# Variants of a minibinder against an Undibacterium polyketide cyclase

The target was a polyketide cyclase from Undibacterium.

Target sequence: MATHIYNAIEIQRPVRQVFDYACSPTHWPDWHPPSLKLYMDHAGIATSGTRFEEDVRAGGRTGHLVWTVTECQDLQRWTGQATVDNGARLTVSYQFSAAPAGTLFERHLHYDLPNPLLNILNFLILRRRIAEESALSLRQLQAVLEAG

Starting binder sequence: QSPLEESEAELLPVKAVMERHFDELFDAVENGGQVSPEETARRLELFLKAYAVYEVKLAEYEALKQ

A model of the two together, with the target as the first chain:
Amino acid sequence: MATHIYNAIEIQRPVRQVFDYACSPTHWPDWHPPSLKLYMDHAGIATSGTRFEEDVRAGGRTGHLVWTVTECQDLQRWTGQATVDNGARLTVSYQFSAAPAGTLFERHLHYDLPNPLLNILNFLILRRRIAEESALSLRQLQAVLEAG
Amino acid sequence: QSPLEESEAELLPVKAVMERHFDELFDAVENGGQVSPEETARRLELFLKAYAVYEVKLAEYEALKQ
Repeated sequence: MATHIYNAIEIQRPVRQVFDYACSPTHWPDWHPPSLKLYMDHAGIATSGTRFEEDVRAGGRTGHLVWTVTECQDLQRWTGQATVDNGARLTVSYQFSAAPAGTLFERHLHYDLPNPLLNILNFLILRRRIAEESALSLRQLQAVLEAG
Repeated sequence: QSPLEESEAELLPVKAVMERHFDELFDAVENGGQVSPEETARRLELFLKAYAVYEVKLAEYEALKQ
């Protein structure tokens, strides 16, 4: 069973700043609470075809992720796909568009767990935890960018 | 303390206990080869009991919010 979590926030900064920061995974631990550590060869924007790794604690669960960036449309969209060491798979998509005083940032998280028992447990508890973390992430992204 | 604040104060610890049992159960299912079926069944029972208590407290809390 696939799970979809969507969040959006307006950030009072130019789209260039929002895109560059959100699409630079080495910054993820600064605003995305599940992100603990990034393993990338270079800082900066992760463009299409970039592969990197990440340690996470999401919904109370630790994991190691292997990412591939599948889409990077400058100032518009970013998509990454990851496999988790427990067999889960996920896709994160960012969308960026103009808002009256800055940028509308949208984030889609899709994930699948590797077996039906885990999917039941996800429906009961884990999904709510991840949804709360996802909403907090966007508020923290806004706060970090607007402070700078 | 208002009745709503008292209900919330009772709900939070019950929620925390339920979520701890959830995590232990999730670990057992995720790592099935490292945890016996008997231990997994015990964790399931603990989670279900804690979840039932949580649901009662949540319903009480939500009734006060109306």

All structures and changes in binding described here came from computation, and none was measured.

## Design 1: F22D/D23Q

F22D/D23Q changed two neighbours in the binder's first helix. F22 had rested against target L121, I125, L126 and R129, and D23 had formed a salt bridge with R129. The design greatly underperformed the starting binder in silico, so the latter remained the parent, the best design so far. The variant could not be placed reliably on the target. Putting a carboxylate among hydrophobic side chains and removing a charge pair may both have contributed.

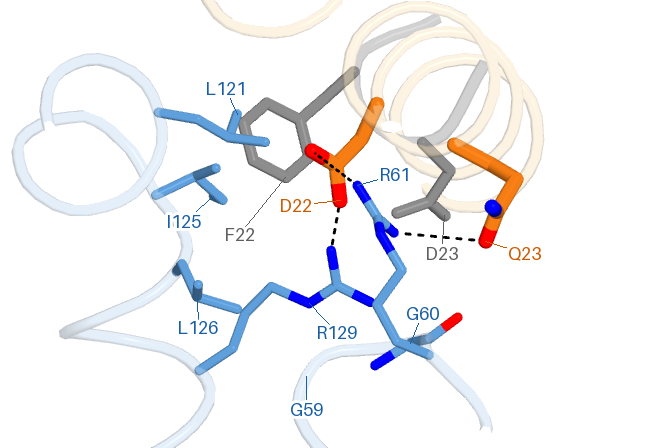
F22D/D23Q near target R61, L121, I125, L126 and R129, with old side chains in gray, new ones in orange and target residues in blue. Here and below, any dashes link polar atoms that lie close in one sampled model; the text follows the consensus of the predictions, so the two can differ.

## Design 2: Y51F/A52P

Y51F/A52P fell in the second helix, where Y51 had touched target I125 and A52 had made no consistent contact. The pair was predicted to improve binding, and this design became the parent. F51 reached target L124 as well as I125, while P52 stayed out of the interface. Losing the hydroxyl plausibly suited the ring to these nonpolar partners. Proline can bend a helix, however, and the effects of the two edits were not separated.

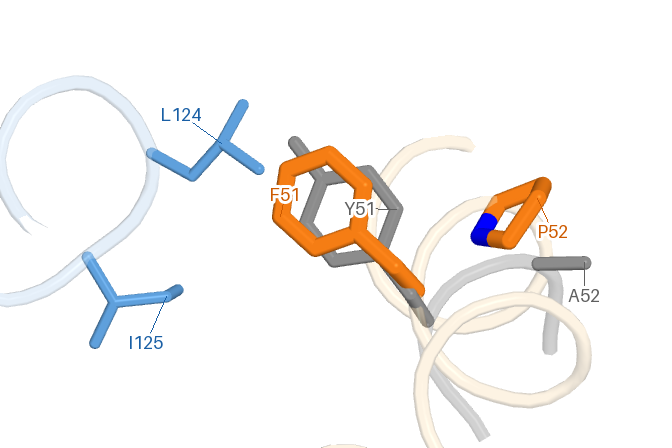
Y51F/A52P with target L124 and I125.

## Design 3: F22I/D23M/E30K

F22I/D23M/E30K replaced the ring lying on target L121, I125, L126 and R129, along with two acids. Binder D23 had paired with target R129, while E30 had paired with target R61 and hydrogen-bonded to N86. The combination was expected to hurt binding severely, and no dependable model of the complex emerged. Lysine could have been repelled by R61, methionine could not form a salt bridge, and isoleucine offered less surface than phenylalanine.

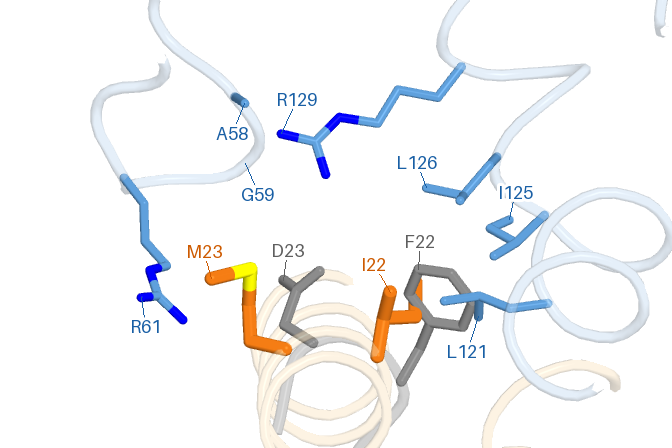
The F22I/D23M edits beside target R61, L121, I125, L126 and R129.

## Design 4: D23N/F51A

In D23N/F51A, an amide replaced the acid paired with target R129, and a methyl group replaced the ring covering target L124 and I125. A large impairment of binding was predicted, with the binder's position left uncertain. Asparagine kept the shape of aspartate without its charge, and alanine had little reach, so the loss could have been electrostatic, hydrophobic or both.

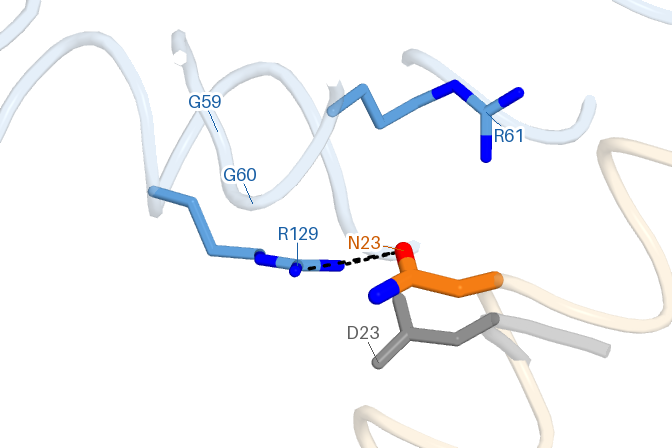
The D23N edit with target G59, G60, R61 and R129.

## Design 5: F22W/D27Q

F22W/D27Q enlarged the ring that met target L121, I125, L126 and R129, and neutralized an acid that had formed a salt bridge with target R61. In silico, this design fell far below the parent and gave no trustworthy binding geometry. Tryptophan may have been too bulky for the space phenylalanine occupied, although the missing charge opposite R61 was an equally possible cause.

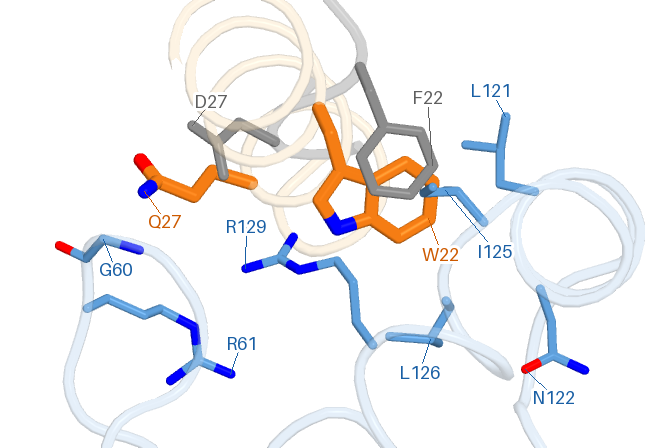
F22W/D27Q among target R61, L121, I125, L126 and R129.

## Design 6: L25I/E30Q

Before L25I/E30Q, binder L25 had leaned on target L121, and E30 had engaged target R61 through a salt bridge and N86 through a hydrogen bond. The edits were predicted to impair binding strongly. I25 still met L121, whereas Q30 lay against N86 with neither polar interaction intact. The contacts pointed to the loss of the glutamate as the likelier cause, though isoleucine's weaker preference for helices could have added to it.

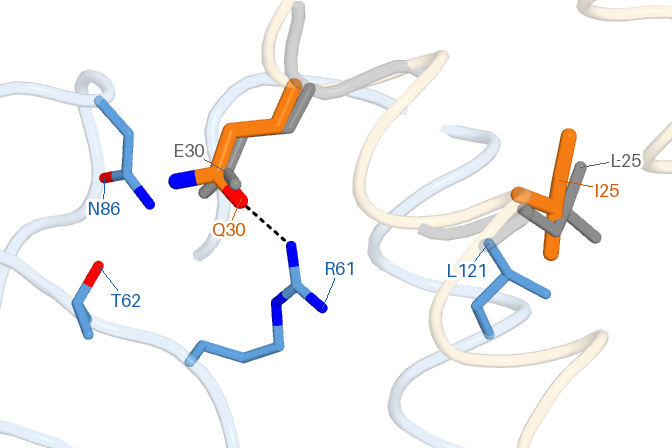
L25I/E30Q alongside target R61, T62, N86 and L121.

## Design 7: E19D/F22H

E19D/F22H shortened an acid that only grazed target R129 in the parent, and put a smaller, more polar ring where F22 had contacted target L121, I125, L126 and R129. The design underperformed in silico, though less severely than the earlier unsuccessful variants. D19 formed a salt bridge with R129, and binder F47 gained contact with L121. H22 retained L121 and I125 but lost L126 and R129. The added charge pair apparently did not compensate for poorer hydrophobic coverage at position 22.

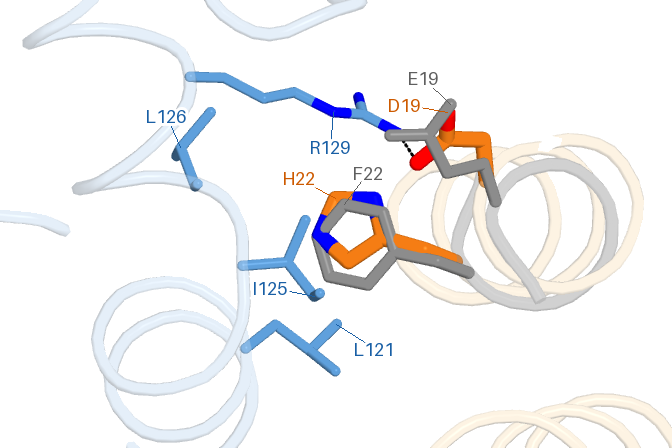
E19D/F22H facing target L121, I125, L126 and R129.

## Design 8: E19H/D23E/D27I

E19H/D23E/D27I altered three acids along the first helix. E19 had brushed target R129, D23 had paired with it, and D27 had paired with target R61. Together the edits were expected to do considerable harm to binding, and the complex could not be modelled with confidence. Isoleucine offered R61 no countercharge, and the longer glutamate at position 23 may have misplaced its carboxylate, but the individual effects remained unknown.

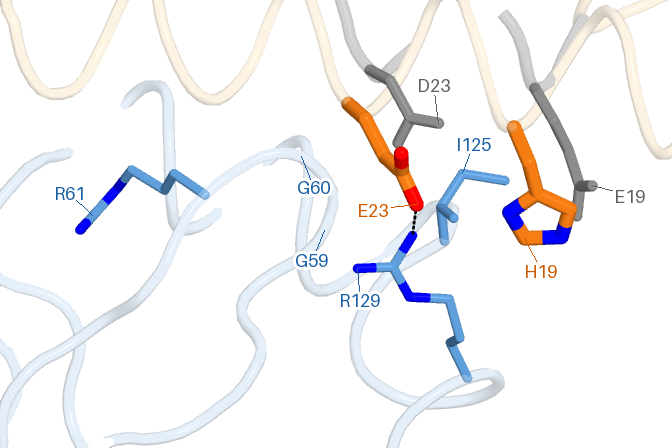
The E19H/D23E edits near target R61, I125 and R129.

## Design 9: E19K/D23L/F47Y

E19K/D23L/F47Y involved both helices. Target R129 had made light contact with E19 and a salt bridge with D23, while F47 had sat against target L124 and I125. The prediction was for much poorer binding, with no well-defined placement. Exchanging two acids for a lysine and a leucine probably made the surface less attractive to R129. The tyrosine hydroxyl may also have been costly to bury beside nonpolar residues.

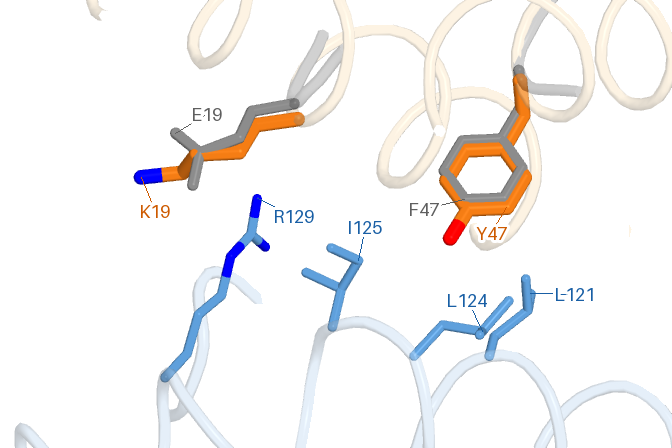
The E19K/F47Y edits, laid onto the parent's pose, with target L121, L124, I125 and R129.

## Design 10: D23T/F47Q

D23T/F47Q introduced neutral polar side chains in place of the acid bound to target R129 and the ring adjoining target L124 and I125. This design underperformed the parent by a wide margin in silico. Its contacts could not be assigned reliably. Threonine lacked the charge to pair with arginine, and glutamine was presumably a poor partner for two aliphatic side chains.

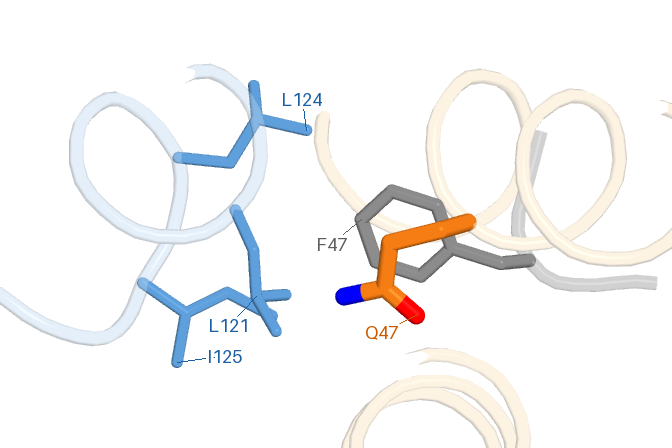
The F47Q edit beside target L121, L124 and I125.

## Design 11: D23R/F26E

D23R/F26E reversed the charge that had paired with target R129 and substituted an acid for F26, which had nestled among target R61, L118, L121 and L126. Binding was predicted to be sharply impaired, and no credible arrangement of the two chains was obtained. R23 would likely have repelled R129. E26 might in principle have paired with R61, but it would also have brought a charge into a group of leucines.

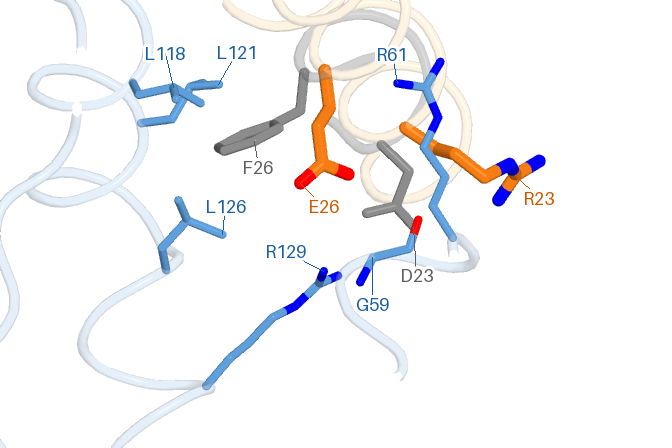
D23R/F26E with target R61, L118, L121, L126 and R129.

## Design 12: E24A/L25A

E24A/L25A trimmed adjacent side chains in the first helix. E24 had made no lasting contact with the target, and L25 had touched target L121. The design outperformed the parent in silico and replaced it, carrying Y51F/A52P along. A25 only skimmed L121, while binder F47 now packed against that leucine, and A24 remained outside the interface. The smaller side chain may have let F47 settle closer, or the alanines may have stabilized the helix. Neither edit was tested alone.

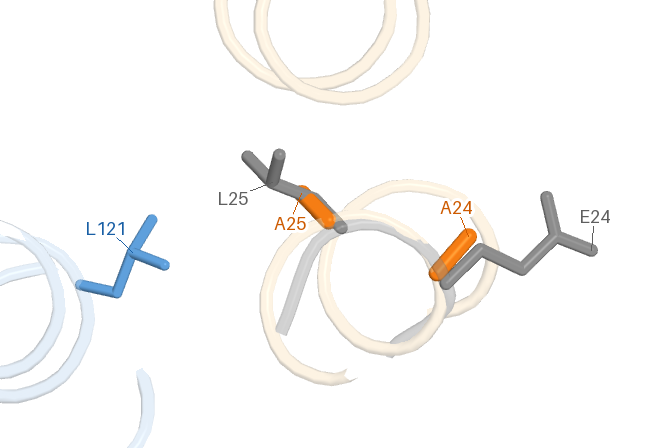
E24A/L25A shown with target L121.

## Design 13: Q1M/E6K/E19S

Q1M/E6K/E19S changed two residues with no regular target contact, Q1 at the N-terminus and E6 in the first helix, together with E19, which formed a salt bridge with target R129 in the current parent. The edits were expected to help binding substantially, and all three passed into the new parent. M1 and K6 did not engage the target, and S19 made only marginal contact with R129. The contacts did not explain the gain, but they suggested that an acid at position 19 was dispensable while binder D23 still paired with R129.

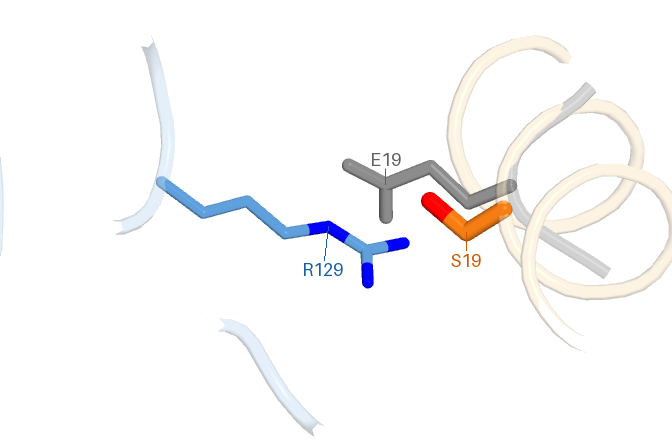
The E19S edit next to target R129.

## Design 14: F22D/D23Q/D27E

F22D/D23Q/D27E combined the edits of design 1 with a lengthening of the acid paired with target R61. As before, F22 had covered target L121, I125, L126 and R129, and D23 had bridged to R129. The computed result was far worse than the parent's. D22 took over the salt bridge to R129 but gave up the hydrophobic contacts. Q23 scarcely reached target R57 and R61, E27 kept only faint contact with R61, and binder E30 no longer packed against target N86. Relocating the charge pair seemed unable to make up for these losses.

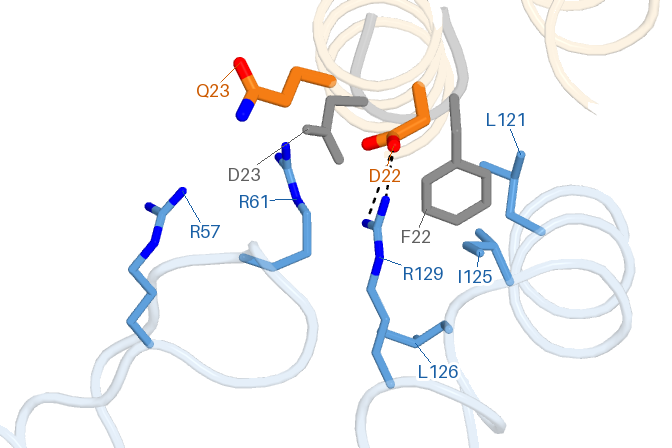
The F22D/D23Q edits amid target R57, R61, L121, I125, L126 and R129.

## Design 15: D23Q/D27W/F51W

D23Q/D27W/F51W removed acids paired with target R129 and R61, respectively, and enlarged the ring resting on target L124 and I125. These edits were predicted to impair binding greatly, and the binding mode was unresolved. The loss of two salt bridges was a plausible cause, with crowding by either tryptophan another possibility.

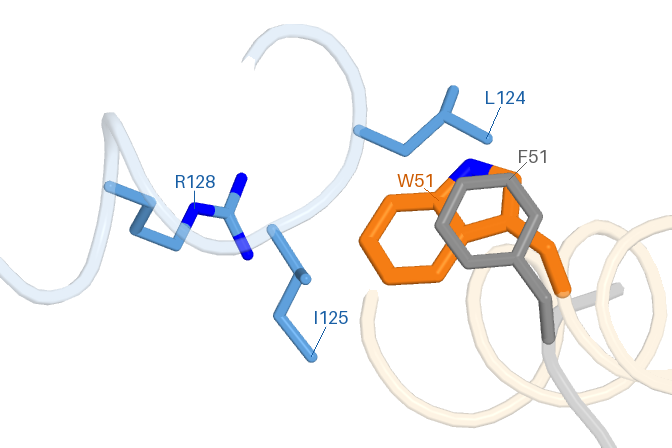
The F51W edit near target L124, I125 and R128.

## Design 16: M18I/E30D/L58Y

M18I/E30D/L58Y affected three separate sites. M18 had lain against target I125, E30 had bonded with target R61 and N86, and L58 had just reached target R128. In silico, the design underperformed heavily and was not carried forward. I18 largely withdrew from I125. D30 kept the hydrogen bond to N86 and touched target L118, but lost the salt bridge to R61. Y58 packed against R128, and new salt bridges joined binder K15 to target E132 and binder D23 to R61. These additions apparently failed to offset the shorter reach at positions 18 and 30, though no edit could be singled out.

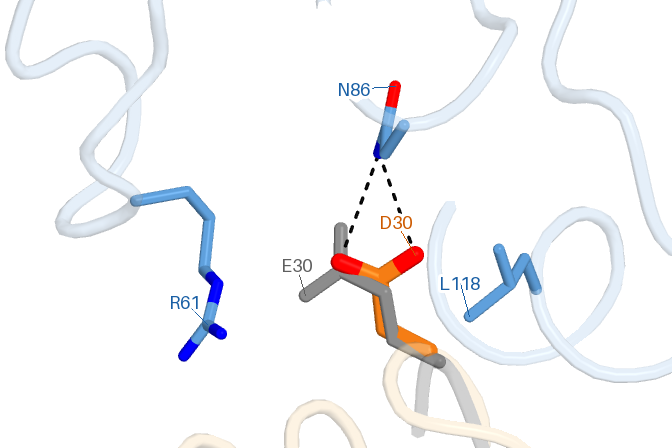
The E30D edit with target R61, N86 and L118.

## The best design and what the predictions favored

Design 13 ranked highest and far outperformed the starting binder in silico. It carried Q1M/E6K/E19S/E24A/L25A/Y51F/A52P.

Final binder sequence: MSPLEKSEAELLPVKAVMSRHFDAAFDAVENGGQVSPEETARRLELFLKAFPVYEVKLAEYEALKQ

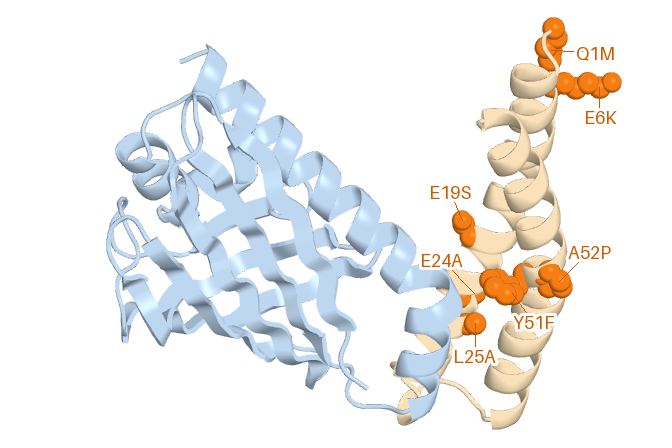
The whole final complex, with the target in pale blue, the binder in pale orange and the side chains that differ from the start as orange spheres.

The predictions favored a hydrophobic binder face, rich in phenylalanine, against the target's helical patch of L117, L118, L121, L124, I125 and L126. Binder F22 and F26 supplied it from the first helix and F47 and F51 from the second, supported by M18, V29 and Y54. Acids around this face met the target's arginines: binder D23 paired with R129, D27 and E30 with R61, and E55 with R128. Of the residues tried at position 30, only glutamate was modelled both pairing with target R61 and hydrogen-bonding to N86. Small side chains were accommodated at binder positions 19, 24 and 25.

Because edits always came in groups, preferences at single positions remained inferences. Even so, every design that replaced binder F22, D23, D27 or E30 underperformed in silico. Overall, the predictions favored keeping phenylalanine at 22, 26, 47 and 51, aspartate at 23 and 27, and glutamate at 30. They argued against polar or differently sized side chains in the aromatic core, and against neutralizing, reversing or resizing those three acids.